The target is an SMI1/KNR4 family protein from Bacillales. Its binding site combines a hydrophobic patch along a helix, a glycine-containing turn with exposed backbone, and several acidic loops.

Target sequence: MVSIESSNKKATSAAIEDFEQRYNLKLAEDYKKFLLDFNGGYADPNVFKISEEQGESVLNTLYGLGIDDEYDELESVYESLDGIIPSDFISIADDSGGNQICLGVDDDYFGKVFVWIHDMEIEEDMDNMFLLADDFKLFLDNLYVE

Starting minibinder, 77 residues: KKEKLYEFLLPKLSRYSDEQLEAAIRFKIERYLPGNPETDELVEAIKKAIKEEGGLEKFAYYYLDGAIEDIKEFKKQ

Predicted starting complex, target first:
Amino acid sequence: MVSIESSNKKATSAAIEDFEQRYNLKLAEDYKKFLLDFNGGYADPNVFKISEEQGESVLNTLYGLGIDDEYDELESVYESLDGIIPSDFISIADDSGGNQICLGVDDDYFGKVFVWIHDMEIEEDMDNMFLLADDFKLFLDNLYVE
Amino acid sequence: KKEKLYEFLLPKLSRYSDEQLEAAIRFKIERYLPGNPETDELVEAIKKAIKEEGGLEKFAYYYLDGAIEDIKEFKKQ
């Protein structure tokens, strides 16, 4: 079982609904539960596999909604990455390589967790997106010790 | 696009703990120099260089582009 270390104020259902309405997106229920329970933080264990070719990486910070630190705040990150990551996703965390852990928020990828690798050459938008898990709870459950 | 991403990443890097920063350095070395027998030496050299004036900004450019010459340049300092 993954442990989440967080000192953040928990998100409220009202704040989550406001975020969804403001940006016309839907968050998967397991991810909303994470925001209600922890609202960001650090996972232990924290290693995940990207693919055989890309190897593994270390999860850094899980973002929180409405927290004081703008660089780890979910909405601030969403706006900073607008036009950079595919629009079907929002970034919910980063890794040690500066890559972004992305949650699907549109019908095609809803609830799925990918990593967006920032330093790959691509021809199409999804070329640098790698599926990590079919949902957020599974993503966390799959984290391991290096 | 790279300028926007750089402006996103630099403040985050400046706030990393020693453990987070070392993990970031090791990730990039292994990605661009996989299996390098001098990895531990490079990690220490880059950690030292980051503490010098302008060192973090120089590392942030490497972090985005992964240029091998930038890693070796940190080692020379």
């Amino acid at each position: 079982m993954v442990s989440i270390e967080s000192s953040n104020k928990k998100a409220t259902s009202a704040a989550i609904e406001d975020f969804e309405q403001r940006y016309n997106l839907k968050l998967a229920e397991d991810y909303k539960k994470f925001l209600l329970d922890f609202n960001g933080g650090y996972a232990d264990p924290n290693v995940f596999k990207i693919s055989e070719e890309q190897g593994e990486s270390v999860l850094n910070t899980l973002y929180g909604l409405g927290i004081d630190d703008e660089y780890d705040e979910l909405e601030s990150v969403y706006e900073s990455l607008d036009g950079i990551i595919p629009s079907d996703f929002i970034s919910i965390a980063d890794d040690s390589g500066g890559n972004q852990i992305c949650l699907g928020v549109d019908d095609d990828y809803f609830g799925k967790v990918f990593v967006w690798i920032h330093d790959m050459e691509i021809e199409e938008d999804m070329d640098n997106m790698f599926l990590l898990a079919d949902d957020f709870k599974l993503f966390l459950d799959n984290l391991y010790v290096e | 696009k790279k300028e926007k991403l750089y402006e996103f990443l630099l403040p985050k890097l400046s706030r990393y703990s020693d453990e987070q920063l070392e993990a970031a350095i090791r990730f990039k070395i292994e990605r661009y120099l996989p299996g390098n027998p001098e990895t531990d030496e490079l990690v220490e050299a880059i950690k030292k260089a980051i503490k010098e004036e302008g060192g973090l900004e120089k590392f942030a450019y490497y972090y985005l582009d992964g240029a091998i010459e930038d890693i070796k340049e940190f080692k020379k300092q």

All structures and effects on binding here are a model's predictions, plausible but unmeasured. Each design modifies the baseline, the best sequence so far. Substituted residues always belong to the binder, and the partners they touch to the target.

We begin with arginine in place of Lys12 and tyrosine in place of Phe27. On helix 1, the lysine contacts Tyr71 and forms salt bridges with Asp72 and Asp94; on helix 2, the phenylalanine covers Ser57, Ser96 and Gly97. If you make these substitutions, predicted binding goes up, and both are kept. Arg12 holds Tyr71 but loses the salt bridges, so the gain may come from Tyr27's new hydrogen bond to Asn99.

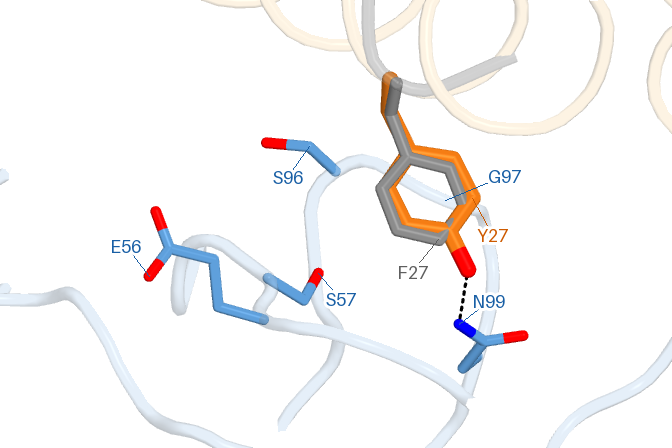
Tyrosine (orange) in place of Phe27 (gray), with target Ser57, Ser96, Gly97 and Asn99 (blue). Only one of the repeated predictions is pictured each time, with dashes for its possible hydrogen bonds; the discussion ignores those that don't recur across predictions.

Next come valine in place of Leu5, glutamine in place of Ala23, phenylalanine in place of Tyr63 and valine in place of Leu64. Leu5 rests on Trp116 and His118, while binder Tyr63, on helix 4, hydrogen-bonds to the backbone of the Ser96–Gly98 turn. The others only graze the target. Should these changes be made, recognition is expected to improve, giving a new baseline. Phe63 still covers the glycines, suggesting that the ring matters more than its hydroxyl.

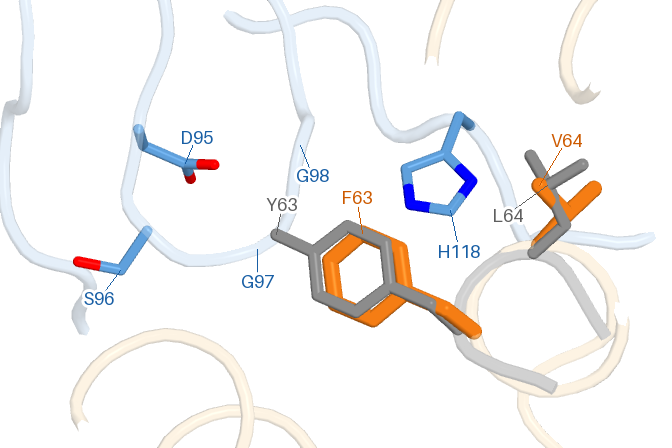
Phenylalanine and valine in place of Tyr63 and Leu64, near target Gly97, Gly98 and His118.

Now take aspartate in place of Gln23, lysine in place of Arg31, arginine in place of Phe63 and glutamate in place of Asp65. The main contacts at stake are Phe63's with the glycines and Arg31's with Gln54 and Asp119. This variant is predicted to be the weaker binder. Lys31 misses Asp119 and Arg63 leaves the glycines; either loss could be responsible.

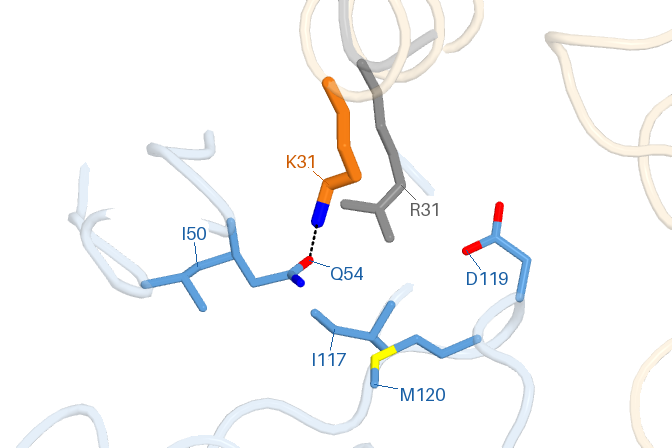
Lysine in place of Arg31, near target Gln54 and Asp119.

Consider phenylalanine in place of Lys4, lysines in place of Arg12 and Arg15, and glutamate in place of Gln20. Lys4 touches Ile84, both arginines touch Tyr71, Arg15 pairs with Asp69, and Gln20 hydrogen-bonds to Asn60. Under these substitutions, modelled binding is much worse. Phe4 adds packing and Lys12 recovers its salt bridges, but apparently they cannot offset the lost bonds to Asp69 and Asn60 and the poorer packing elsewhere on helix 1.

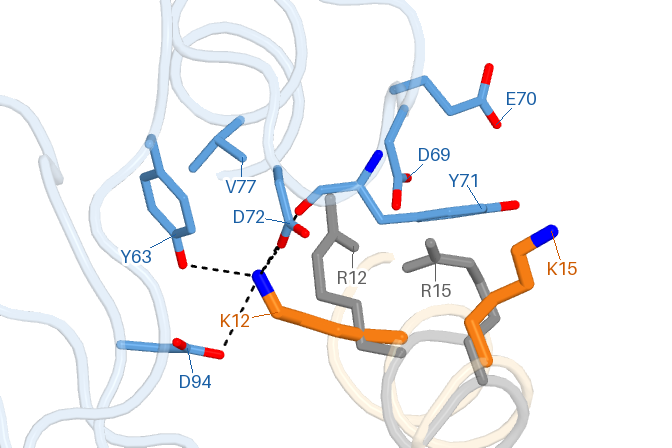
Lysines in place of Arg12 and Arg15, near target Asp69, Tyr71, Asp72 and Asp94.

Another design has tryptophan in place of Phe8, tyrosine in place of Arg15 and leucine in place of Lys28. Phe8 sits against Val77, Ser80, Leu81 and Gln100, while Arg15 and Lys28 pair with Asp69 and Asp119. In simulations, it binds far less favorably than the baseline. No reliable pose emerges, so crowding at position 8 and lost charge pairing remain guesses.

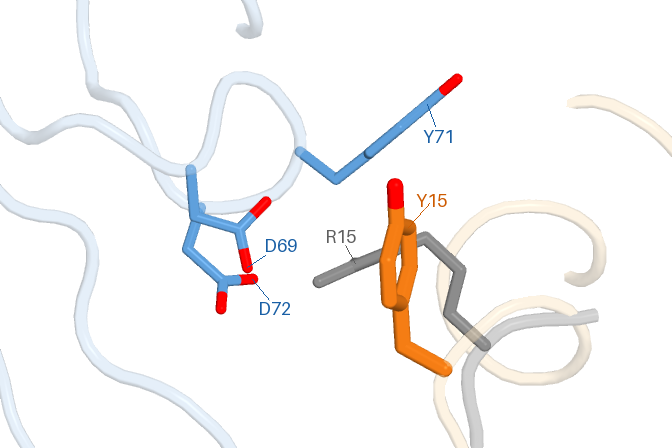
Tyrosine in place of Arg15, overlaid on the baseline pose near target Asp69, Tyr71 and Asp72.

Try asparagine in place of Phe8 on the hydrophobic patch, aspartate in place of the peripheral Gln23, and glutamate in place of Lys28 beside Asp119. The expected effect on affinity is strongly detrimental. The binder's placement is uncertain, but losing a hydrophobic ring and setting acid against acid are plausible causes.

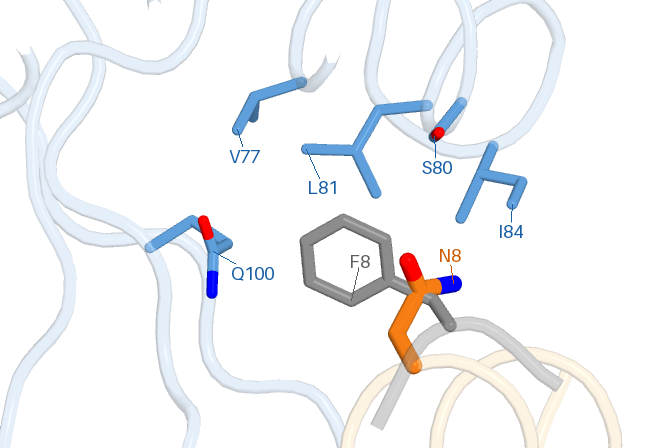
Asparagine in place of Phe8, overlaid on the baseline pose near target Val77, Ser80 and Leu81.

On helix 2, we put tyrosine in place of Gln20, threonine in place of Tyr27 and arginine in place of Tyr32. The old residues hydrogen-bond to Asn60, Asn99 and Asp119, respectively. If you make these changes, predicted binding goes down. Tyr20 finds the backbone of Asp95 and Ser96, but the original bonds disappear, and Thr27 seems too short to cover Gly97.

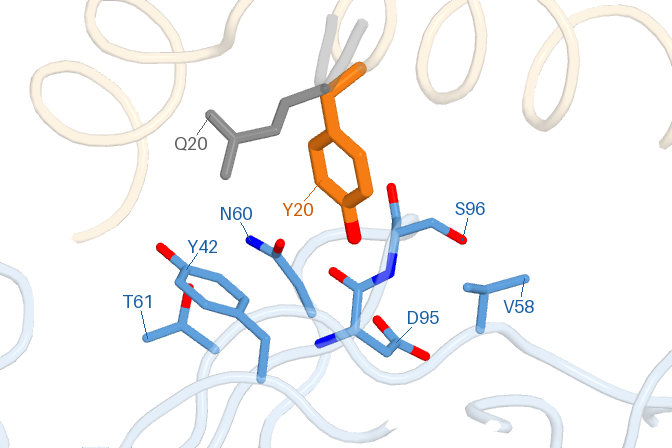
Tyrosine in place of Gln20, near target Asn60, Asp95 and Ser96.

Take glutamine in place of Tyr32, asparagine in place of Ala67 and leucine in place of Lys72. Only Tyr32 has a steady partner, Asp119. Should these substitutions be made, computed recognition improves, and all are carried forward. Gln32 gives up that bond, which thus appears dispensable, and binder Phe63 now also touches His118. None of the new residues holds the target, so the contacts do not readily explain the gain.

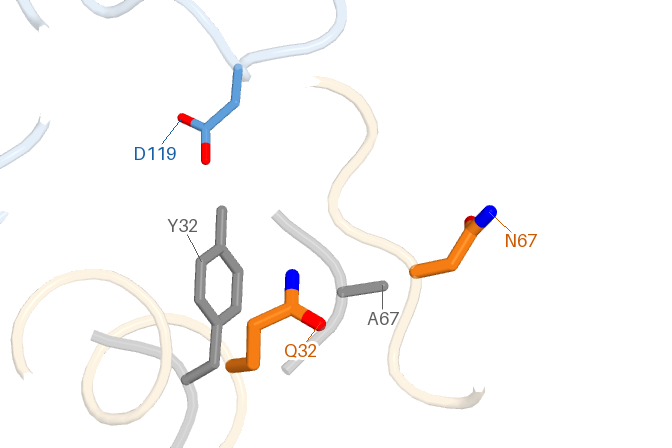
Glutamine and asparagine in place of Tyr32 and Ala67, with target Asp119.

Next are leucine in place of Val5, tyrosine in place of Phe8, lysine in place of Tyr16 and glutamate in place of Tyr27. Val5 meets Trp116 and His118, Phe8 occupies the hydrophobic patch, Tyr16 brushes Asp94, and Tyr27 contacts Gly97 and Asn99. This variant is predicted to be much the weaker binder. New hydrogen bonds form at positions 8, 16 and 27, but those from binder Gln20 and Arg31 vanish. Burying a hydroxyl at 8 or removing the ring at 27 may cost more than the new bonds repay.

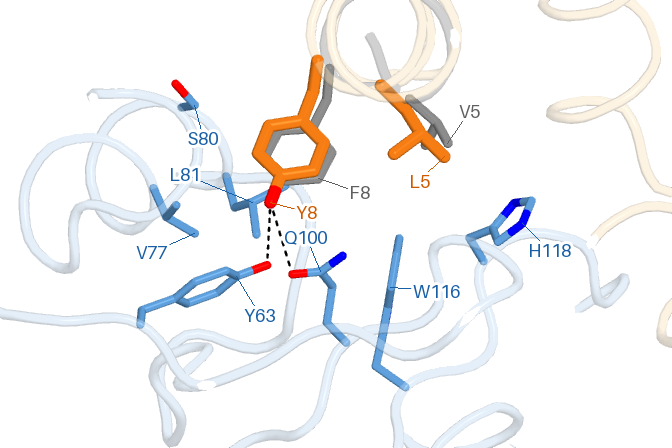
Tyrosine and leucine in place of Phe8 and Val5, near target Tyr63, Gln100 and Trp116.

Now put prolines in place of Arg15, which contacts Asp69 and Tyr71, and Ala24, which skims Ser96. Under this pair, modelled binding is far worse. Pro15 loses both partners, and helix 2 loses its bonds to Asn60 and Gln54. Proline lacks the amide hydrogen that a helix uses, so it probably also distorts both helices.

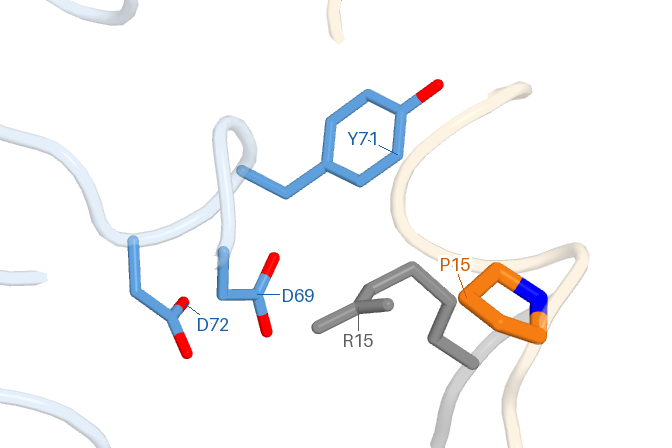
Proline in place of Arg15, near target Asp69, Tyr71 and Asp72.

Consider arginine in place of Lys4, leucine in place of Arg15 and aspartate in place of Phe63, whose partners include Ile84, Asp69 and the glycine turn, respectively. In simulations, this variant binds much less favorably than the baseline. Its pose cannot be trusted, though leucine can form no salt bridge and aspartate is presumably a poor stand-in for a flat ring.

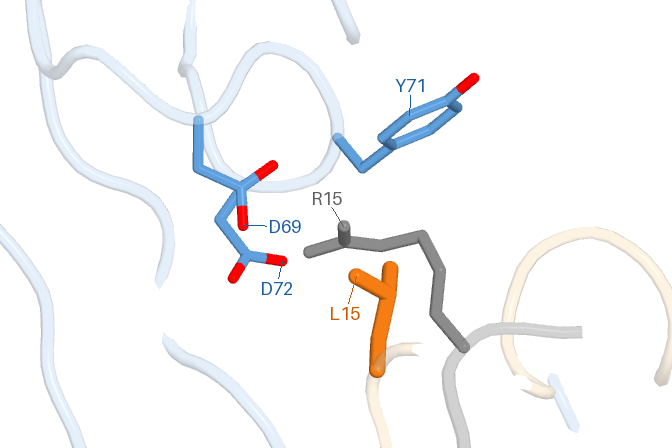
Leucine in place of Arg15, overlaid on the baseline pose near target Asp69 and Tyr71.

Another design has glutamine in place of Leu9, isoleucine in place of Lys58 and arginine in place of Tyr61. Leu9 lies against Gly98 and His118; the others have no lasting contact. The expected effect on affinity is beneficial, and this becomes the baseline. Gln9 hydrogen-bonds to the Gly98 backbone, while binder Arg12 gains bonds to target Tyr63, Tyr71 and Asp94. Together these may outweigh Arg31's lost salt bridge to Asp119.

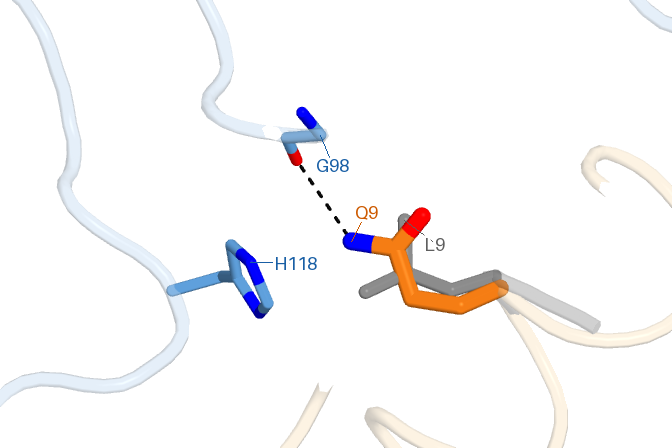
Glutamine in place of Leu9, near target Gly98 and His118.

We turn to tryptophan in place of Pro11, glutamate in place of Arg12 and threonine in place of Phe63. Pro11 leans on Tyr71, Arg12 holds the network just described, and Phe63 covers the glycines and His118. If you make these substitutions, predicted binding drops sharply. Trp11 packs more widely, but Thr63 uncovers the glycines, and Glu12 is probably repelled by Asp94.

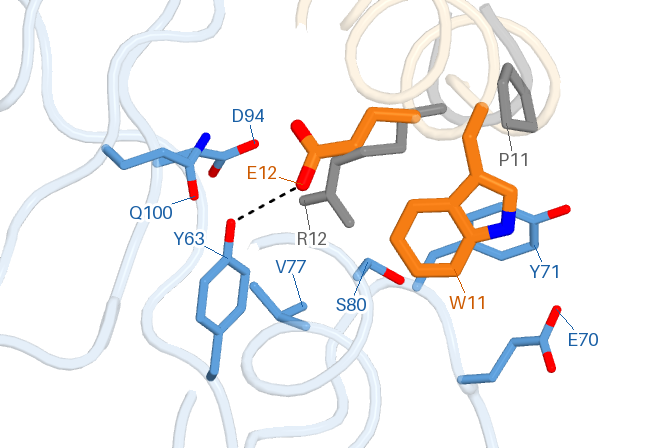
Glutamate and tryptophan in place of Arg12 and Pro11, near target Tyr63, Tyr71 and Asp94.

Compare phenylalanine in place of Pro11, valine in place of Arg12 and threonine in place of Val64. The first two old residues share Tyr71, while Val64 lightly touches His118 and Asp119. Should these changes be made, recognition is expected to deteriorate greatly. Phe11 reaches Glu70, but Val12 loses the arginine's network, suggesting that its removal is costly even without repulsion.

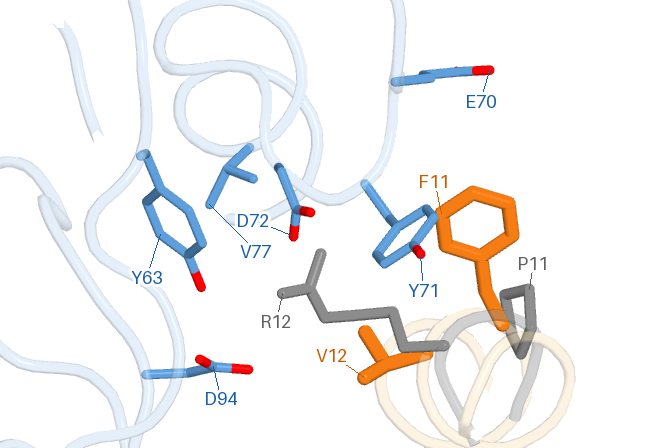
Valine and phenylalanine in place of Arg12 and Pro11, near target Glu70, Tyr71 and Asp94.

Now take histidine in place of Gln9, leucines in place of Arg15 and Ala24, and serine in place of Tyr27. Arg15 pairs with Asp69, and the others lie along target Ser96–Asn99. This variant is computed to be far the weaker binder. The binder shifts, bringing His9 and Leu24 onto Tyr71 and Leu15 onto Ile84, probably because several anchors go at once.

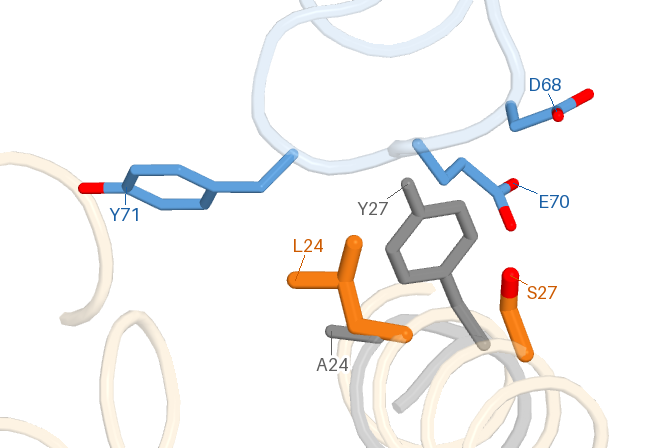
Serine and leucine in place of Tyr27 and Ala24, near target Asp68, Glu70 and Tyr71, with the baseline overlaid on the new pose.

Consider lysine in place of Glu44, phenylalanine in place of Tyr62, tryptophan in place of Phe63 and leucine in place of Val64. Only Phe63 packs firmly, against the glycines and His118. Under these substitutions, predicted binding is much worse. Tryptophan may be too bulky here, but without a dependable pose the cause stays open.

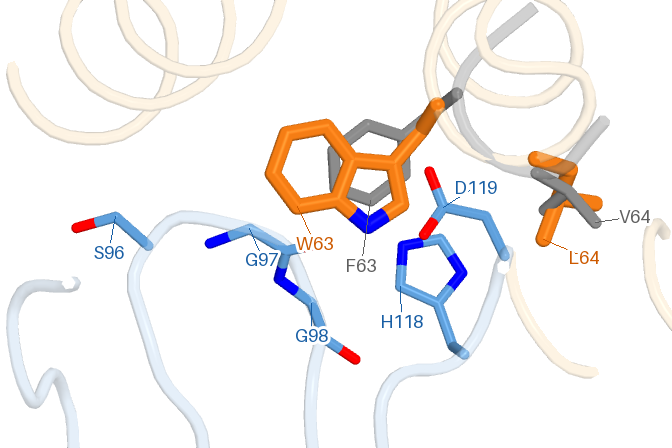
Tryptophan and leucine in place of Phe63 and Val64, overlaid on the baseline pose near target Gly97, Gly98 and His118.

The best design overall is therefore the baseline that introduces Gln9, Ile58 and Arg61. It also carries Val5, Arg12, Gln23, Tyr27, Gln32, Phe63, Val64, Asn67 and Leu72, and is predicted to bind far better than the start, with a confidently modelled interface.

Final sequence: KKEKVYEFQLPRLSRYSDEQLEQAIRYKIERQLPGNPETDELVEAIKKAIKEEGGLEIFARYFVDGNIEDILEFKKQ

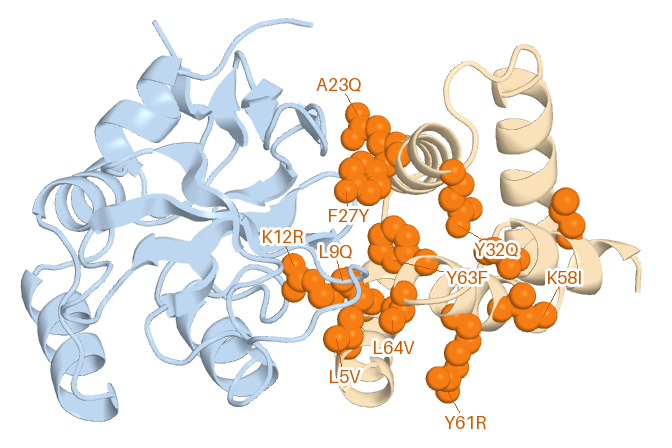
The final complex, with the target pale blue, the binder pale orange and side chains that differ from the start as orange spheres.

What does this target want? Because substitutions come in groups, each preference is an inference. On binder helix 1, the predictions favor phenylalanine at 8 for the hydrophobic patch, glutamine at 9 for exposed backbone, and arginines at 12 and 15, which lie against target Tyr71 while reaching Asp94 and Asp69. On helix 2, they favor glutamine at 20 for Asn60, tyrosine at 27 for the turn, lysine at 28 for Asp119, and arginine at 31 for the backbone near Gln54. At 63, they favor a phenylalanine-sized ring over the glycines. They disfavor acids facing the target's aspartates, prolines at 15 and 24, and trading the aromatic anchors or key arginines for extra contacts elsewhere.